Client: The target is a cupin domain-containing protein from Devosia: MAERSYALRPGEKTAGYGEAVKASAMATGGAMTLIRSDTTGGAPWHVHTREDEFFYVVSGRIRVWHGTRVTDLDTDGFVFLPRGEPHAWDVLSAEARVLLMTVPAMLETFLDEFHAATNEEERYVVAARYGVSFLPEDFDPASWTYPD

The starting minibinder is: MSELKKLAKELLDLVFELNRKGVEGVALSGKPVKDDDSIVGVLAYYDEETGEIKVVKVDKENVREYIEMLKRRLRRV

Modelled complex:
């Protein structure tokens, strides 16, 4: 393969995706996912087993529960959410623009499949395929055991 | 911690260990709020006989069975 680098001007799209996906598994050879998300909500407690996740706040304000800590982030805020550590997050402002990133790439295909699922059983199958576990609603982060 | 909570945690730890060792198609999700307190969660796992991911509701009656199943799979990795 010749040159693999690429650039996206505003409004330009990665192949096979809309404008929000700036880096995909296909475009980066599996290296990372980057999604510019304009969102009103986050995610419940969950844990990734294969990917590290990163958030960078472009605008708005979010709350992240990561391990036993809670951090509110606004413009220029950043959080590293490593695999094996549970987290949850939500949007505190009316809307937020957040860069959602995973290393290695997974997030864009996971979200496509997760949102395409038509029932809860299918969503559990997708979660299992991607090694994502959603924790109970009464999950206590202080109870989590980390490997040494 | 109640006995059921200890078993739920043991099951979750096995799921994580399997994933760490590269076993695909295994995840444990928490119970929906509307389910009763005897429910542990929802286990998805690769069914070796059919080749598909199977989804089961785990409760106090079957949690030990699934713990033993995952232990057997971990020993084979």
């Amino acid at each position: 393969m010749a040159e693999r680098s690429y650039a996206l001007r505003p409004g330009e799209k990665t192949a096979g995706y809309g404008e929000a996906v700036k880096a995909s598994a296909m475009a980066t050879g599996g290296a990372m996912t980057l999604i510019r998300s304009d969102t009103t909500g986050g995610a419940p407690w969950h844990v990734h087993t294969r990917e590290d996740e990163f958030f960078y706040v472009v605008s708005g304000r979010i709350r992240v529960w990561h391990g036993t800590r809670v951090t509110d982030l606004d413009t220029d805020g950043f959080v590293f959410l490593p695999r094996g550590e549970p987290h949850a997050w939500d949007v505190l402002s009316a809307e937020a623009r957040v860069l959602l990133m995973t290393v290695p790439a997974m997030l864009e295909t996971f979200l496509d499949e997760f949102h395409a699922a038509t029932n809860e059983e299918e969503r559990y199958v997708v979660a299992a395929r991607y090694g994502v576990s959603f924790l109970p609603e009464d999950f206590d982060p202080a109870s989590w055991t980390y490997p040494d | 911690m109640s006995e059921l909570k200890k078993l739920a945690k043991e099951l979750l730890d096995l799921v994580f260990e399997l994933n760490r060792k590269g076993v695909e198609g295994v995840a444990l999700s928490g119970k929906p709020v509307k389910d009763d307190d005897s429910i542990v969660g929802v286990l998805a796992y690769y069914d070796e006989e059919t080749g598909e991911i199977k989804v089961v509701k785990v409760d106090k009656e079957n949690v030990r069975e699934y713990i033993e199943m995952l232990k057997r799979r971990l020993r084979r990795v």

Consultant: All structures and binding outcomes here are computed predictions, not measurements.

Client: Is binding impaired by Glu24Arg with Gly30Met in the binder?

Consultant: No, it's predicted to improve, so this candidate becomes the baseline. Met30, in the first strand, keeps glycine's backbone hydrogen bond to target Phe134 and adds nonpolar contact with target Pro136. Loop residue 24 only grazes target Arg50 either way. Methionine may explain the gain, but the mutations come together.

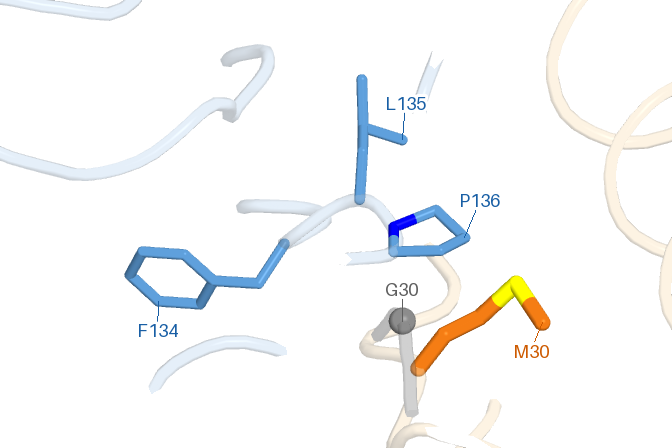
Gly30Met beside target Phe134, Leu135 and Pro136, with the old residue gray, the new orange and the target blue. In every panel, a dashed line is a polar contact in that particular model; the description keeps to bonds found in a majority of the models.

Client: Would Ala27Leu with Met30Asp be a step backward?

Consultant: Yes, predicted binding worsens greatly, with no reliable placement on the target. Leucine may crowd the first strand where alanine skims target Ala128, and charged aspartate seems a poor partner for target Pro136.

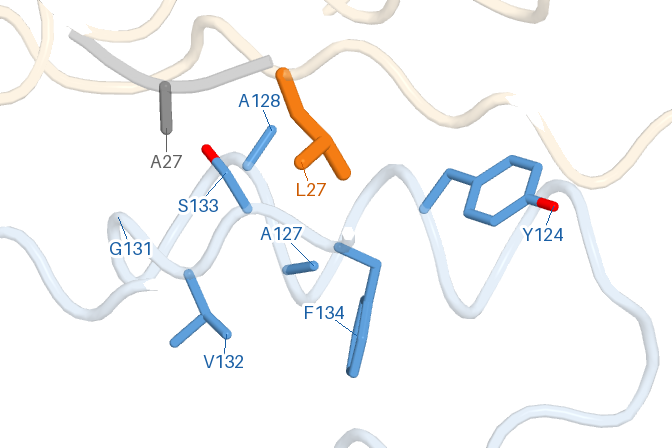
Ala27Leu near target Ala128, Val132 and Ser133.

Client: Would Arg20Lys with Leu28Thr tighten or loosen the grip?

Consultant: Loosen it, the predictions say. In the first helix, Lys20 loses arginine's contact with target Pro147, a plausible cost. Strand residue 28 trades a backbone hydrogen bond to target Ser133 for one to Phe134.

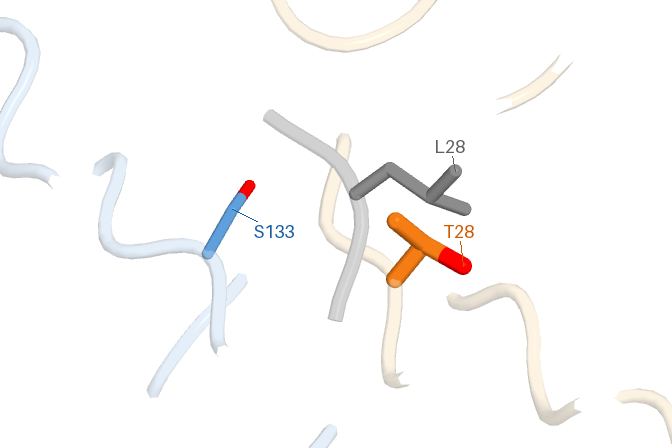
Leu28Thr beside target Ser133.

Client: What happens to affinity with Asp13Asn and Arg20Phe?

Consultant: Predicted affinity rises, and both join the baseline. Phe20 keeps the contact with target Pro147, whose ring may prefer an aromatic partner. Asn13, on the same helix, only brushes target Thr145, while binder Lys9 gains a hydrogen bond to the target's Ser143 backbone.

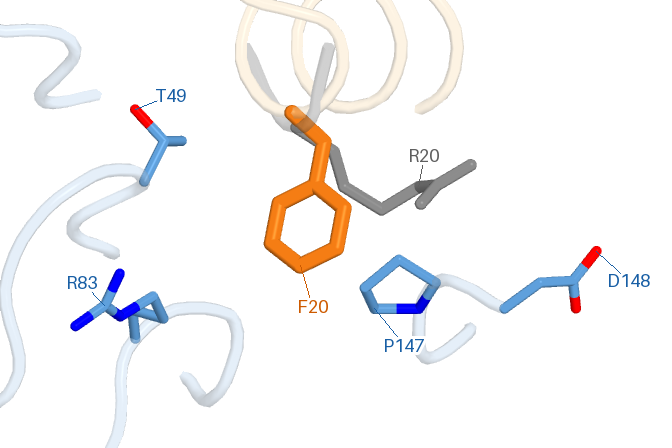
Arg20Phe near target Thr49, Arg83 and Pro147, with the old binder superimposed on the new pose.

Client: Consider Ala27Ser with Val42Thr. Does that raise, lower or preserve binding?

Consultant: It raises computed binding, and both carry forward. Ser27 still rests against target Ala128 and now hydrogen-bonds to its backbone, adding a polar link with little bulk. Thr42, in the second strand, meets target Tyr124 as valine does. Serine offers the likelier explanation, though it isn't isolated.

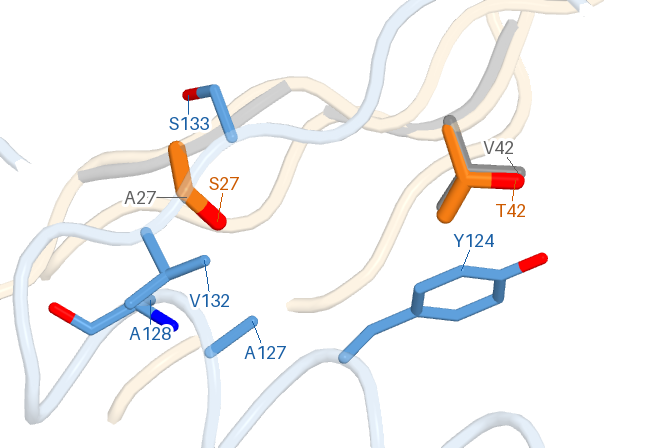
Ala27Ser and Val42Thr near target Tyr124 and Ala128.

Client: Is binding impaired by Arg24Glu with Gly25Ala?

Consultant: Yes, in the predictions. Glutamate removes a like-charge pairing with target Arg50 but hardly reaches it. Ala25 touches target Ala128 yet loses glycine's backbone hydrogen bond there, perhaps because this loop needs glycine's flexibility. Binder Asn19 also loses its hydrogen bond to target Thr49.

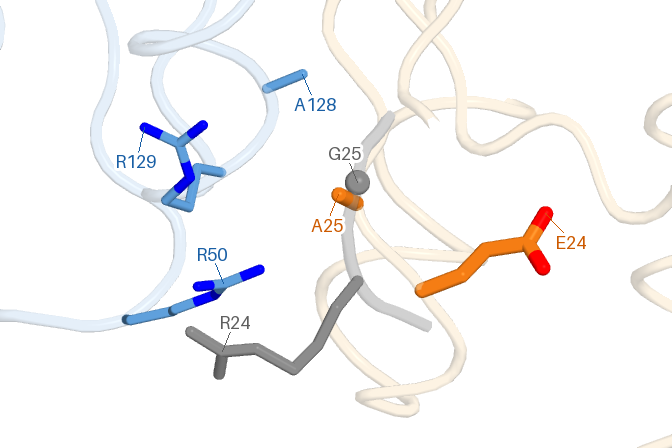
Arg24Glu and Gly25Ala near target Arg50 and Ala128.

Client: Would Phe16Thr with Asn19Tyr set the binder back?

Consultant: Yes, modelled binding falls sharply. In the first helix, Phe16 reaches target Thr49, Gly84, Trp144 and Pro147; threonine keeps only Trp144. Tyr19 lies against target Thr49 and Gly131 but lacks asparagine's hydrogen bond to Thr49. Either mutation could be responsible.

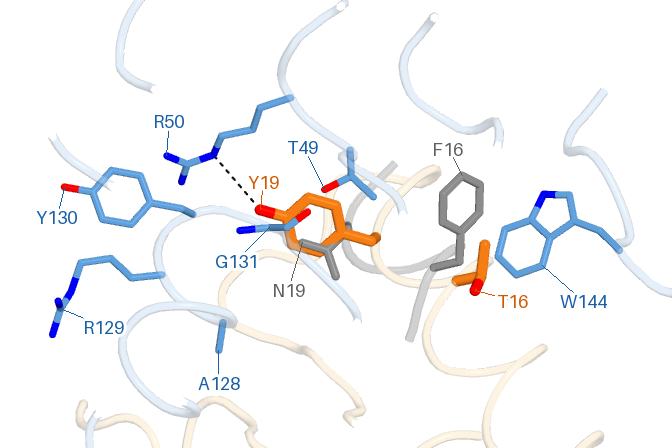
Phe16Thr and Asn19Tyr near target Thr49, Gly131 and Trp144.

Client: Would Lys9Asn with Ala44Met strengthen or weaken the hold?

Consultant: The predicted hold weakens drastically, leaving no dependable bound structure. Asparagine may be too short for Lys9's bond from the first helix to target Ser143. Methionine may not fit where the second strand's Ala44 meets target Tyr124.

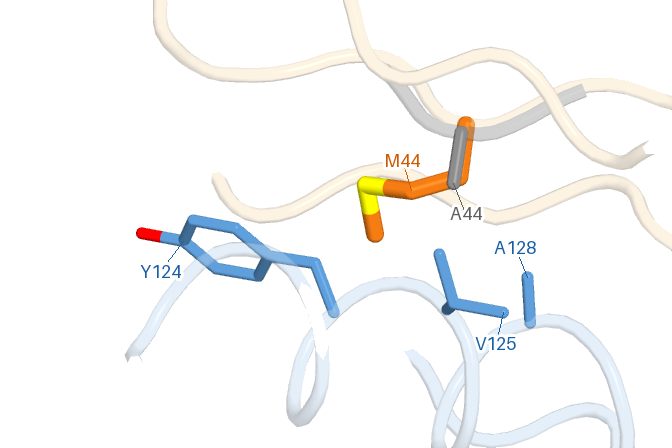
Ala44Met near target Tyr124, Val125 and Ala128.

Client: What happens to affinity with Met30Ala and Lys31Ile?

Consultant: Computed affinity drops steeply. Ala30 keeps the backbone bond to target Phe134 but loses Pro136, and loop residue 31 stays peripheral. Binder Leu28 loses its own backbone bond to Phe134, and binder Pro32 leaves target Pro136 and Glu137. Methionine may help seat this whole stretch.

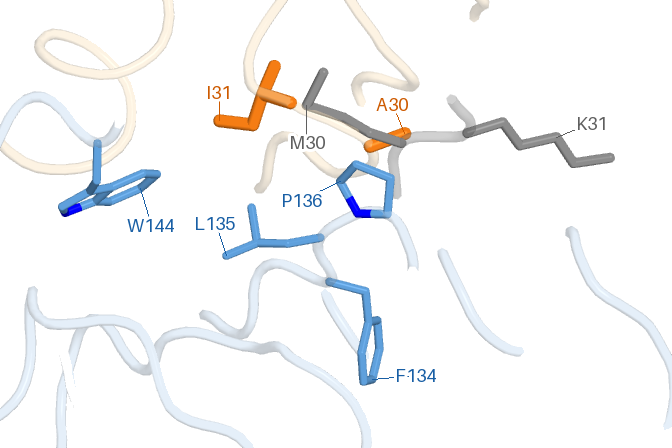
Met30Ala and Lys31Ile near target Phe134, Leu135 and Pro136.

Client: Consider Phe16Val. Does it raise, lower or preserve binding?

Consultant: It raises predicted binding greatly and joins the baseline. Valine keeps target Trp144 and Pro147 while giving up Thr49 and Gly84. Binder Phe20 now reaches target Thr49, and binder Ser27 reaches target Ala127, so a compact nonpolar group may let the binder settle better. The earlier loss with similarly sized threonine then points to its polarity or the accompanying Tyr19.

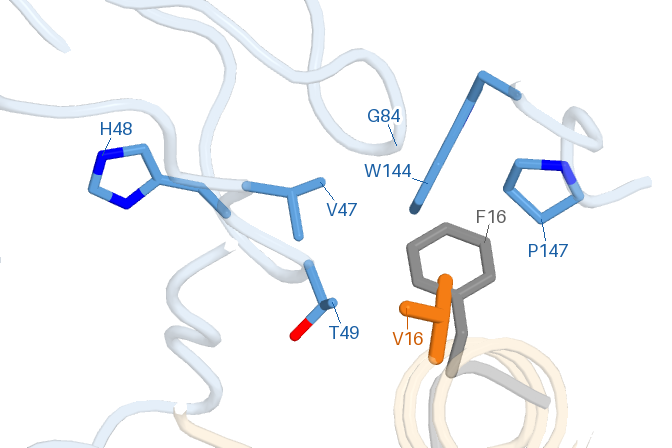
Phe16Val near target Thr49, Trp144 and Pro147.

Client: Is binding impaired by Ser27Leu with Ala44Glu?

Consultant: Severely, by prediction, and no convincing complex emerges. Leucine cannot supply serine's hydroxyl bond to target Ala128, and glutamate brings bulk and charge to the spot facing target Tyr124. Larger residues at these positions again accompany a collapse, suggesting limited room, though neither is tested alone.

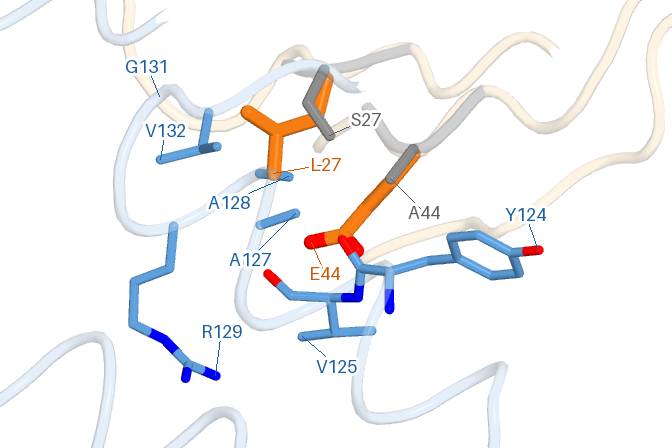
Ser27Leu and Ala44Glu near target Tyr124 and Ala128, with the candidate superimposed on the earlier design's pose.

Client: Would Leu12Ile with Ser29Lys be a step backward?

Consultant: More like standing still in the predictions, so the baseline stays. Ile12, in the first helix, keeps target Trp144 but loses Leu135. Strand residue Lys29 touches target Tyr124 and Phe134, as serine does.

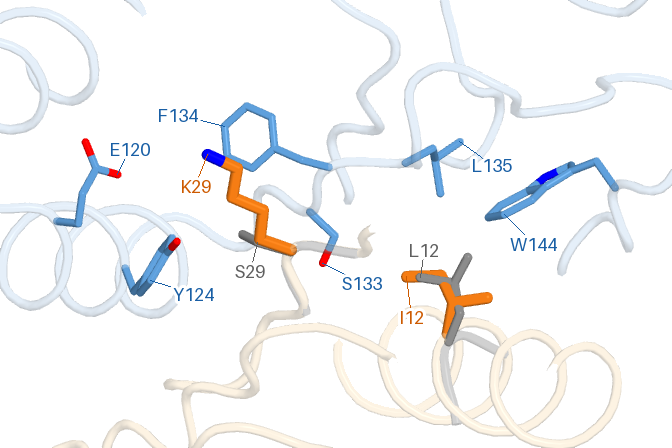
Leu12Ile and Ser29Lys near target Tyr124, Phe134, Leu135 and Trp144.

Client: Would Asn19Leu with Phe20Leu tighten or loosen the grip?

Consultant: The modelled grip loosens greatly, with no trustworthy binding position. Leu19 lacks a polar group for target Thr49, and Leu20 may not replace the broad ring spanning target Thr49, Arg83, Gly84 and Pro147.

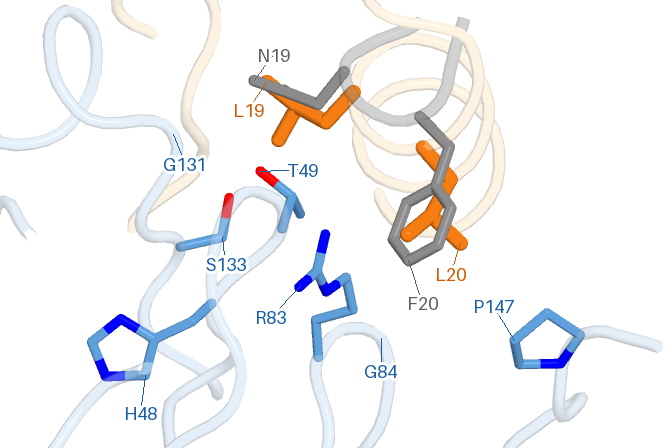
Asn19Leu and Phe20Leu near target Thr49, Arg83 and Pro147.

Client: What happens to affinity with Val55Met?

Consultant: Predicted affinity falls. This third-strand residue keeps target Glu121 and Tyr124 and adds Val125, so lost contacts don't explain it. Compact, beta-branched valine may suit the strand and the facing target helix better.

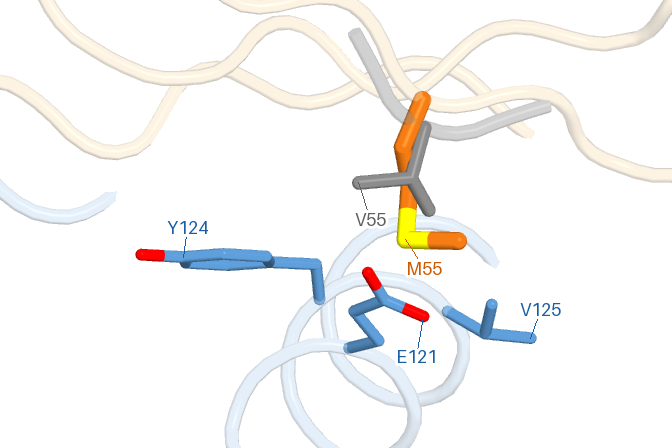
Val55Met against target Glu121, Tyr124 and Val125.

Client: Consider Pro32Tyr with Thr42Tyr. Where does binding go?

Consultant: It's roughly preserved in the predictions, and neither is adopted. Loop residue Tyr32 keeps target Glu137 and Asp138 but loses Pro136; Tyr42 still meets target Tyr124. New salt bridges, binder Lys5 to target Asp138 and binder Lys31 to target Glu120, may offset losses such as binder Ala44's contact with Tyr124.

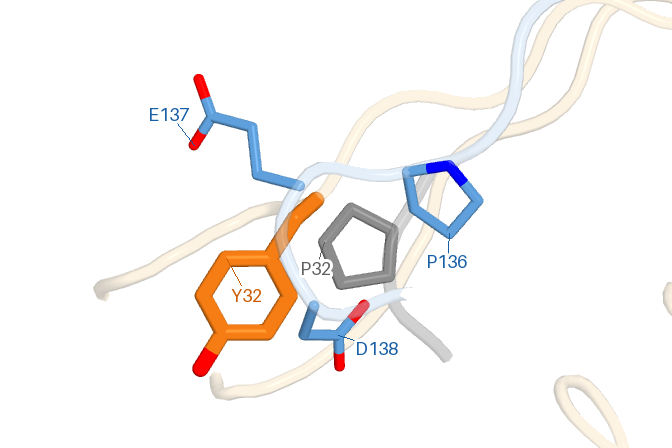
Pro32Tyr beside target Pro136, Glu137 and Asp138.

Client: Is binding impaired by Pro32Tyr with Val55Leu?

Consultant: Yes, predicted binding suffers badly. Tyr32 now only skims target Glu137 and Asp138. Leu55 adds target Val125, as methionine does, while binder Ser27 loses target Ala127 and binder Ala44 loses target Tyr124. Since Tyr32 is tolerated in the previous pairing, bulk at 55 is the stronger suspect.

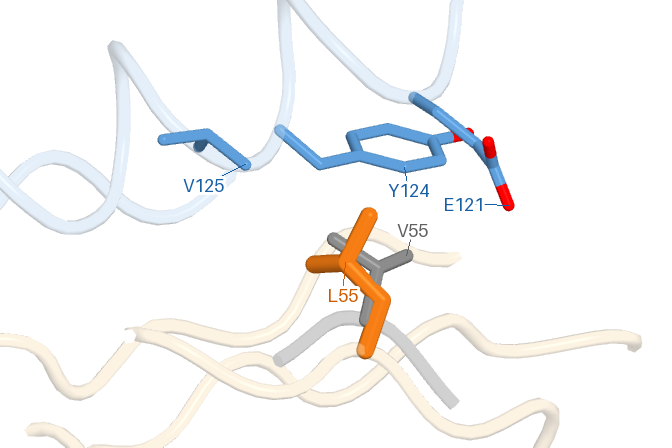
Val55Leu against target Glu121, Tyr124 and Val125.

Client: Would Asn19Ser be a step backward?

Consultant: No, expected binding hardly moves, and the baseline keeps asparagine. Serine preserves both the contact and the hydrogen bond with target Thr49, suggesting that either small polar side chain serves.

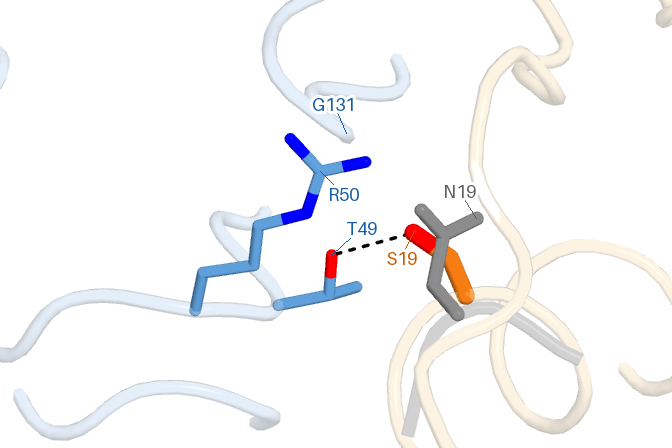
Asn19Ser near target Thr49, Arg50 and Gly131.

Client: Would Arg24Lys with Ser29Lys tighten or loosen the grip?

Consultant: Loosen it, by prediction. Lys29 retains target Tyr124 and Phe134, while Lys24 largely loses arginine's contact with target Arg50. Lys29 is tolerated alongside Ile12, which points toward position 24. Arginine's flat end may lie usefully against Arg50 despite their like charges.

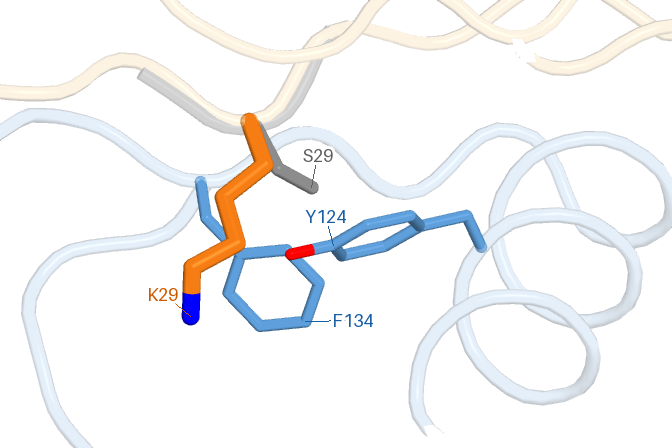
Ser29Lys beside target Tyr124 and Phe134.

Client: Which design comes out best?

Consultant: The one carrying Asp13Asn, Phe16Val, Arg20Phe, Glu24Arg, Ala27Ser, Gly30Met and Val42Thr. It has a confidently modelled interface and far better predicted binding than the start: MSELKKLAKELLNLVVELNFKGVRGVSLSMKPVKDDDSIVGTLAYYDEETGEIKVVKVDKENVREYIEMLKRRLRRV

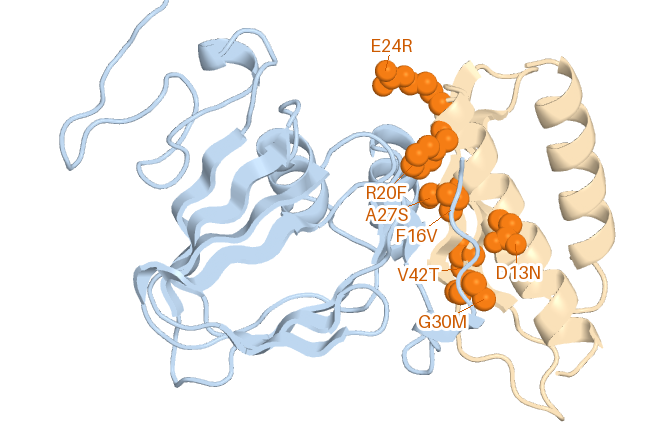
The final complex, with the target pale blue, the binder pale orange and mutated side chains as orange spheres.

Client: What does this target want from a binder?

Consultant: Along the binder's first helix, the predictions favor Lys9 reaching target Ser143, a nonpolar residue at 12 and compact Val16 against target Trp144, a small hydrogen-bonding residue at 19 for target Thr49, and aromatic Phe20 beside target Pro147.

In the following loop and strand, they favor Arg24 by target Arg50, Gly25 and Ser27 bonding to target Ala128, and backbone bonds from Leu28 and Met30 to target Ser133 and Phe134, with methionine covering target Leu135 and Pro136. Binder Ala44, Ile53 and Val55 supply nonpolar contact with the target helix around Tyr124, while positions 29 and 42 appear more tolerant.

They argue against bulk at 27, 44 and 55, shortening Met30, and losing the hydrogen bonds at 19 and 25. Of these warnings, only the one at 55 is backed by a lone mutation; the rest are inferred from pairs.